Biochemist: The target is NTP pyrophosphohydrolase from Schaalia georgiae: MDNKYGTSDGYTSPQTPESIAEEMRTCLTAPRYLDGFECFCIVVWPLPDGVSDPTNMPRRSQGLTDYIQCGGSTRAMSVEIRATHQDGSYQHWAVAREPIADPDKWVSIEWEGPLGSFAIHVHPEEAFTGEQAAPVFRDYIAGGALPPSELLRPLDI

The starting minibinder is: MRFLIMIPSRKNSPSGNIIVEAEGFGEVQIYAMPYPEIDGEKMIVLAAQLKDGRLLPFLTPDDPDESVEEAARRLLRENRENR

Here is the predicted structure of the unmutated complex.
Amino acid sequence: MDNKYGTSDGYTSPQTPESIAEEMRTCLTAPRYLDGFECFCIVVWPLPDGVSDPTNMPRRSQGLTDYIQCGGSTRAMSVEIRATHQDGSYQHWAVAREPIADPDKWVSIEWEGPLGSFAIHVHPEEAFTGEQAAPVFRDYIAGGALPPSELLRPLDI
Amino acid sequence: MRFLIMIPSRKNSPSGNIIVEAEGFGEVQIYAMPYPEIDGEKMIVLAAQLKDGRLLPFLTPDDPDESVEEAARRLLRENRENR
């Protein structure tokens, strides 16, 4: 599907979760694609199947679902996951590459977006290169899996 | 399984200059695009880029009586209330 507006729809056929995960790996790791200036964020959002009773769709009040996203550049990015629980509540987490060693230590990930410069503050273990982020995206997209809970820090979003 | 893949770009803002002030979020840039019908229901994809750069994506019915700005404020308010 061609999307010239800076977003794209996922492929429903002949796409597989594995091919989508590989496409995301290419985007995350390409040296000049996710540069923190022209392109600075990727969100992958599983959507409901295209056939359902409208009464079973998320109501107008429930447009949010599960997703994984990154922000920054292939050299330094944050990774975040949102998940919906069985009771309809949800959580949003920052992902870490390894358990946080010093909860008082912060680093900045910066990029340029349409509203100007952005900075997000994360622990050093929550800063990823694209090569480090790619397997997290793959596990989420192809495996439907969250990282271990010790690698997830709740965010109030 | 279907996926939405959103890669916002400095060059290709589809919503133009849609900026809303939303309680609890401040100014947010809104991206919106039509989405294929689901069970005969017209749908819209809406993503709010927050002041810190995070995207909050939504999929919602495309209500002809609700503007993109109104939908964004409603969805952001509901997100805040459901935390």

All structures and outcomes here are computed predictions, untested by experiment.

Give me a call on the binder mutations F3G/D52E/R83Y: keep, cut, or indifferent?

Structural biologist: Cut; predicted binding worsens. Binder F3 fills a hydrophobic patch formed by target P17, I20, V44, P46 and I141. Glycine leaves it empty, and the pose and strand pairing shift. R83Y also loses a salt bridge to target D156, so the blame may be shared.

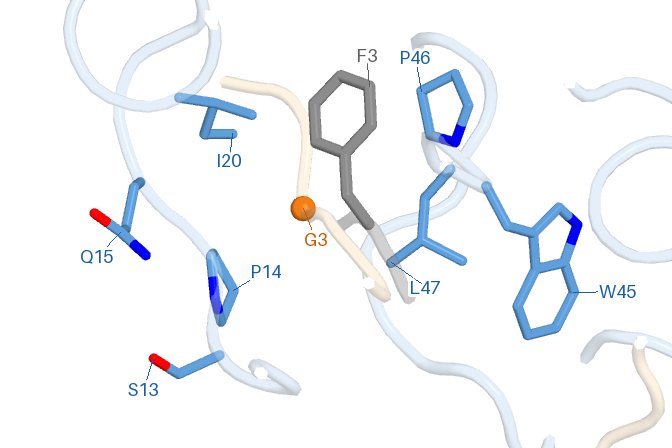
F3G near target I20 and P46, with the old side chain gray, the new orange and target residues blue. In every panel, a dashed line is a polar contact in that particular model; some don't hold up in repeat predictions, and the text doesn't count them.

Biochemist: Does E27N/R74K reduce the binder's affinity?

Structural biologist: No, predicted affinity stays about level. Binder E27 only grazes target L115, and R74K gives up a hydrogen bond to the backbone of target R60, apparently at little cost. The starting design stays.

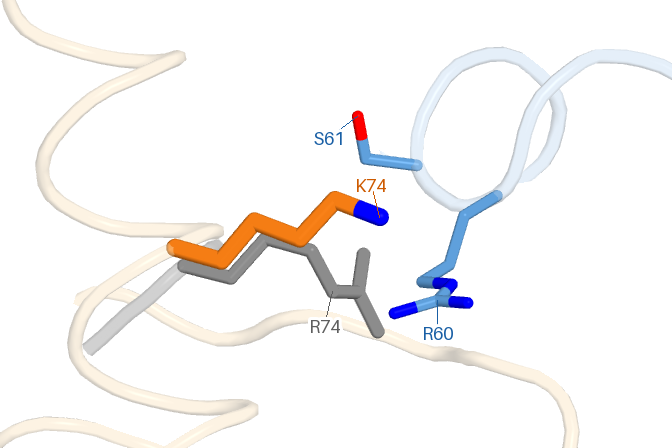
R74K beside target R60 and S61.

Biochemist: What would you expect from L59Q/R74E?

Structural biologist: Expect roughly unchanged binding. Binder Q59 rests against target M57, while position 74 again lets go of target R60, suggesting that contact is dispensable.

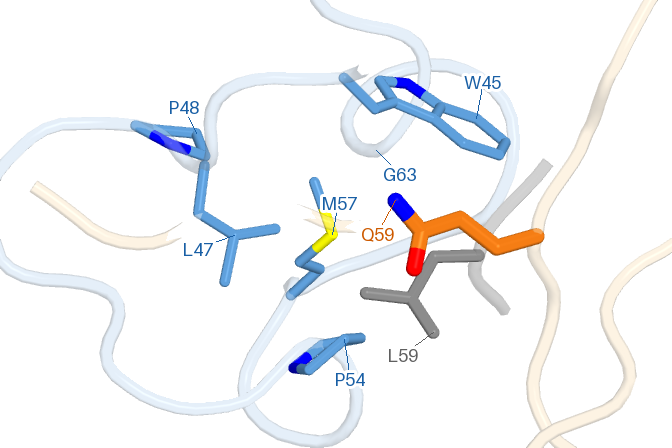
L59Q near target W45, M57 and G63.

Biochemist: Would P14I/V28W/F58Y be preferred over the best design so far?

Structural biologist: No, the starting design is predicted to bind better. Binder F58 lies against target G63 and L64, which tyrosine only skims; perhaps its hydroxyl fits poorly. The other new side chains make no lasting target contact but could affect the binder's fold.

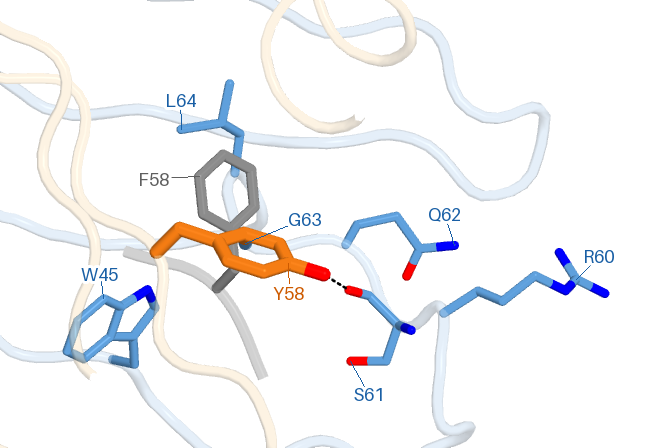
F58Y near target G63 and L64.

Biochemist: Does K11N/R54K/L55P represent an improvement?

Structural biologist: No, a large predicted regression, with no reliable placement of the binder. Originally, binder K11 and R54 form salt bridges with target E38 and E80, and the backbone of binder L55 hydrogen-bonds to target Q69. Proline may distort that strand, though its effect isn't isolated.

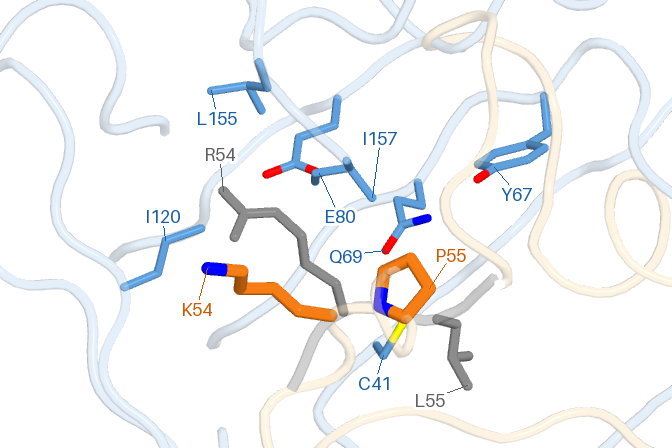
L55P and R54K overlaid on the earlier pose, near target C41, Q69 and E80.

Biochemist: Say we engineered R10Y/L55E/N79D into the binder. Gain, loss, or no real change?

Structural biologist: A predicted loss. R10Y removes a salt bridge to target E112, and L55E gives up hydrophobic contact with target V43, where a charge is probably unwelcome. Binder D79 pairs with target R82 in the shifted pose, apparently without compensating.

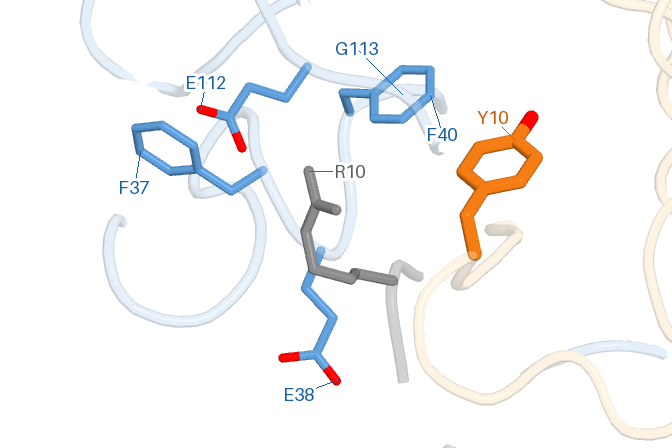
R10Y among target E38, F40 and E112.

Biochemist: Your call on L50Q/E78I/N79K: keep, cut, or indifferent?

Structural biologist: Indifferent; modelled binding is flat. Binder helix positions 78 and 79 release target S61 and L64, while position 50 remains marginal. Those contacts seem to contribute little.

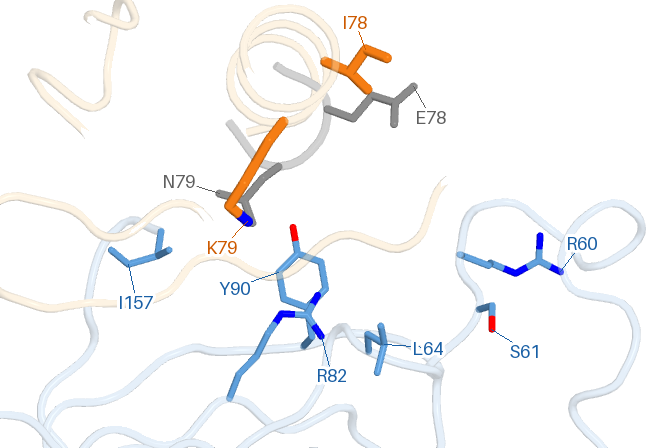
N79K and E78I near target S61 and L64.

Biochemist: Does R10S/M33Y reduce affinity?

Structural biologist: No, it raises predicted affinity greatly, making this the best design so far. Binder M33 only brushes target N3, whereas Y33 meets target F40, a good partner for an aromatic ring. Binder S10 trades the salt bridge to target E112 for hydrogen bonds to the backbone of target C39 and F40. Either mutation could be responsible, and both carry forward.

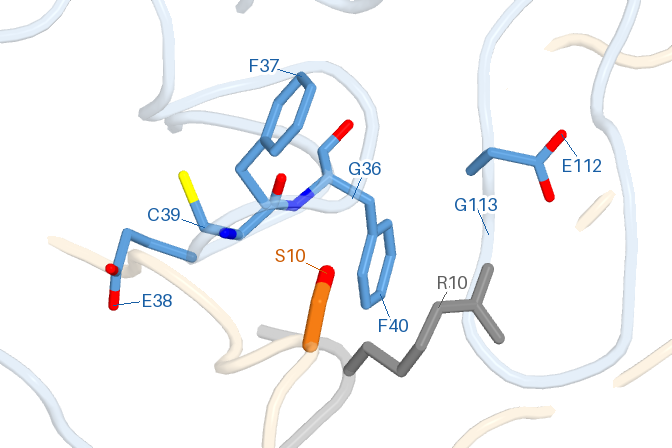
R10S near target C39, F40 and E112.

Biochemist: What would you expect from adding P36V/D52S?

Structural biologist: Expect weaker binding, likely. Neither position engages the target much before or after, so their contacts don't explain it. Elsewhere, binder S10 loses its hydrogen bond to target C39.

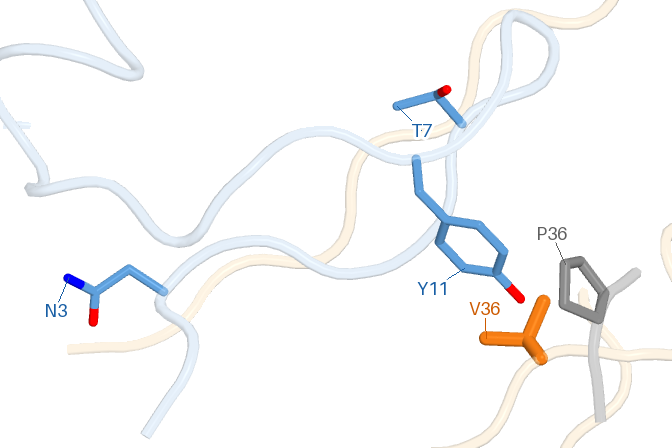
P36V with target N3, T7 and Y11.

Biochemist: Would R2K/V45A/D52M be preferred over the best design so far?

Structural biologist: No, it is predicted to bind far worse, and its position on the target becomes uncertain. Beforehand, binder R2 hydrogen-bonds to the backbone of target L47 and S52, while binder V45 and D52 have little or no target contact. Disturbed strand pairing or a weakened fold could be responsible.

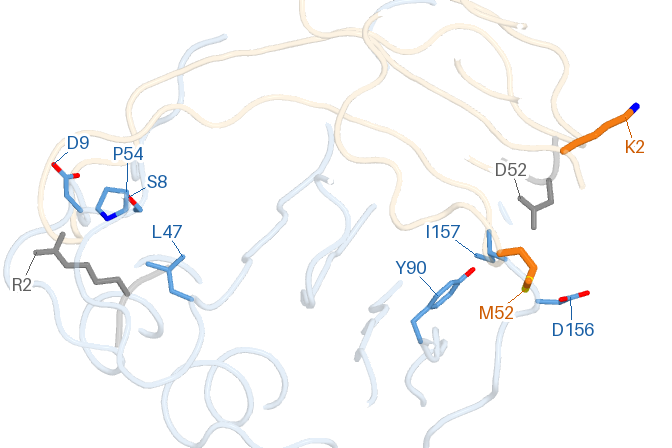
R2K and D52M overlaid on the earlier pose, with target D9, L47 and I157.

Biochemist: Is S10R/A47L/T60I an improvement?

Structural biologist: Yes, a predicted improvement, and all three carry forward. Binder L47 reaches target F40, which alanine does not, plausibly extending the hydrophobic packing begun by binder Y33. The restored binder R10 hydrogen-bonds to the backbone of target G36, while binder I60 stays peripheral. No variant separates their contributions.

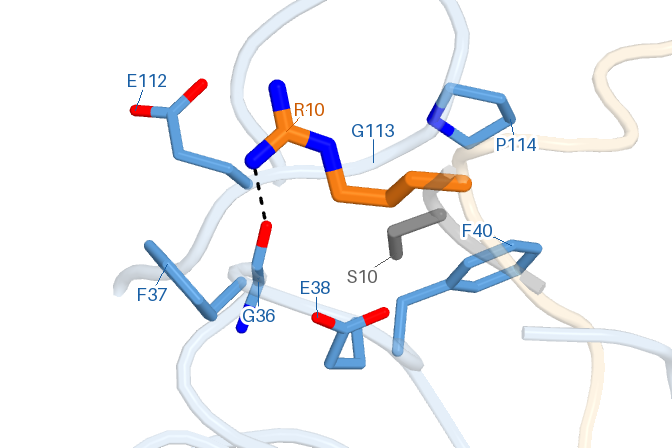
S10R near target G36, E38 and G113.

Biochemist: Say we introduced M6I/P8I. Gain, loss, or no real change?

Structural biologist: A computed loss. Both positions keep their backbone bonds, and binder I8 adds one to target C41. However, position 6 leaves target N3, and binder F3 loses target P17. The branched side chains may subtly misalign this stretch.

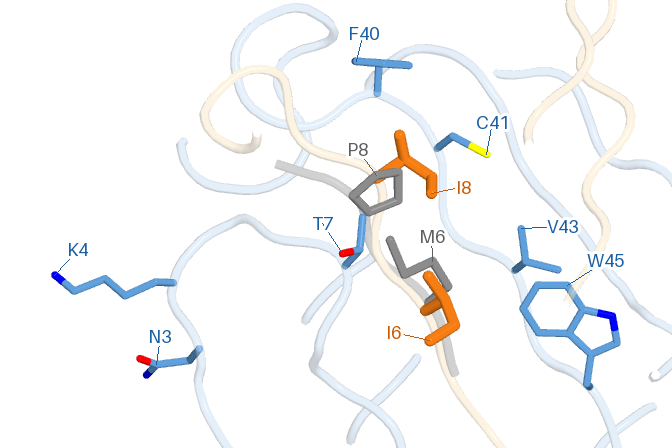
M6I and P8I along target N3, C41 and W45.

Biochemist: Keep, cut, or indifferent on E41Q/N82R?

Structural biologist: Indifferent; predicted binding is flat, so neither is retained. Binder position 41 still touches target T55. Binder R82 adds a hydrogen bond to the backbone of target G88 but approaches the target's own R82, where repulsion may cancel the benefit.

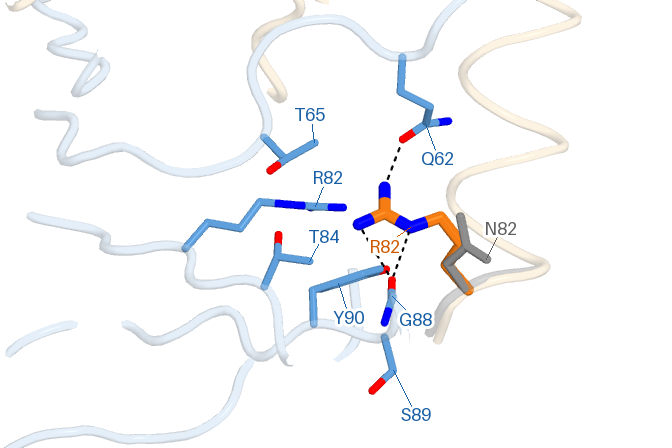
N82R near target Q62, R82 and G88.

Biochemist: Does M1T/D63Q/N82K reduce affinity?

Structural biologist: No, modelled affinity is about the same. M1T moves a contact from target P48 to P46, and N82K preserves a hydrogen bond to target Q62. D63Q swaps its salt bridge with target R60 for hydrogen bonds, while binder D65 takes over the charge pairing, possibly an even trade.

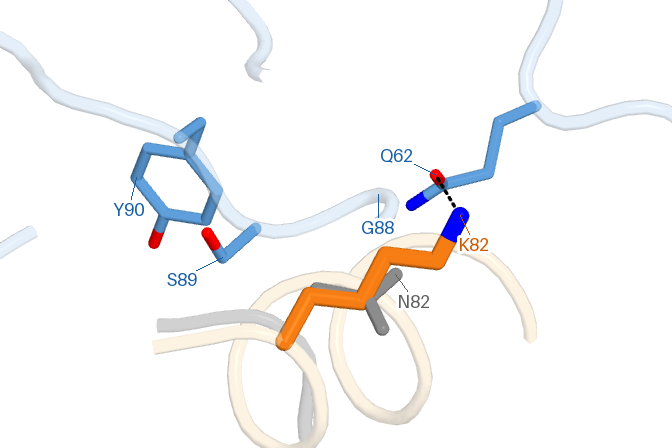
N82K beside target Q62 and Y90.

Biochemist: What would you expect with F3G/Y33W?

Structural biologist: Expect much weaker binding. Binder W33 still contacts target F40, but glycine again vacates the patch around target I20 and V44, and binder L4 and I5 lose packing too. Both variants containing F3G suffer, which points to the missing ring, though neither changes it alone.

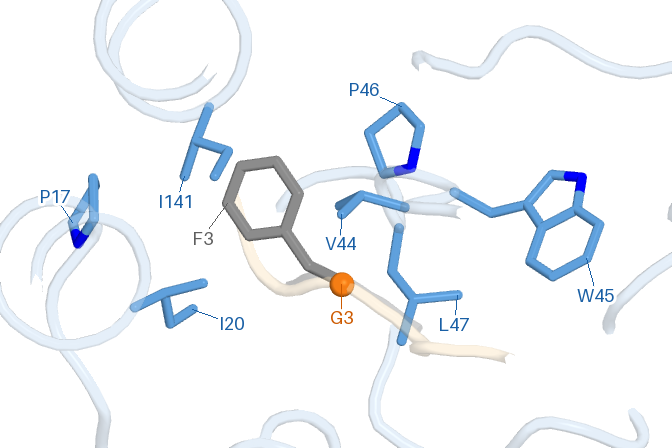
F3G among target P17, I20, V44 and I141.

Biochemist: Would Q29R/R54Y/L56F be preferred?

Structural biologist: No, the best design so far is predicted to bind better. R54Y retains packing but forfeits the salt bridge to target E80, a plausible cause. Binder F56 gains contact with target I157, and position 29 remains at the fringe.

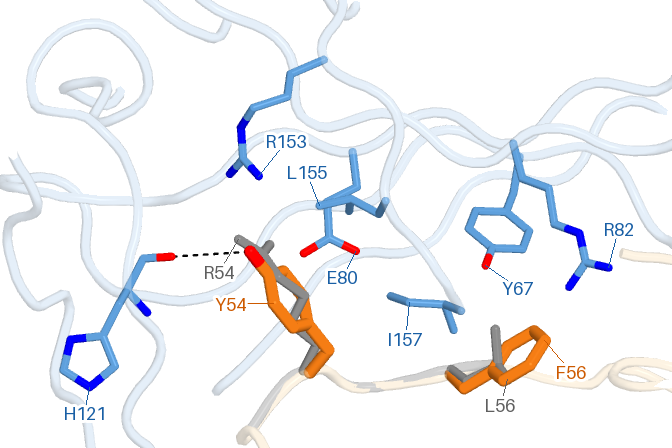
R54Y and L56F near target E80, L155 and I157.

Biochemist: Which design comes out best overall?

Structural biologist: The one carrying M33Y/A47L/T60I, with arginine restored at position 10. It is predicted to bind far better than the start, with a confidently modelled interface: MRFLIMIPSRKNSPSGNIIVEAEGFGEVQIYAYPYPEIDGEKMIVLLAQLKDGRLLPFLIPDDPDESVEEAARRLLRENRENR

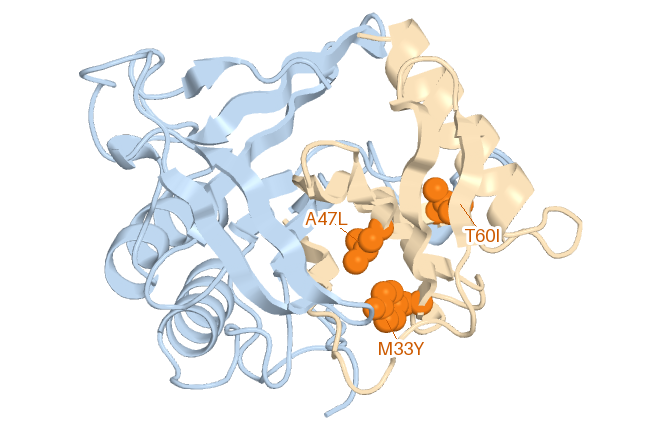
The final complex, with the target pale blue, the binder pale orange and side chains that differ from the start as orange spheres.

Biochemist: So what does this target want from a binder?

Structural biologist: The predictions favor a binder strand whose residues 2, 4 and 6 pair with the backbone of target L47, W45 and V43, with binder F3 filling the adjacent hydrophobic patch. They also favor aromatic and aliphatic side chains around target F40, supplied by binder Y33, L47 and L55; both improving variants add contact there. Arginine at binder position 54 suits target E80, while position 10 can bond to the backbone of target E38 as either serine or arginine.

Binder helix positions 74, 78 and 82 appear tolerant. Although the mutations come in groups, the predictions argue against glycine at binder position 3, isoleucines at 6 and 8 together, proline or a negative charge at 55, and giving up the arginine at 54.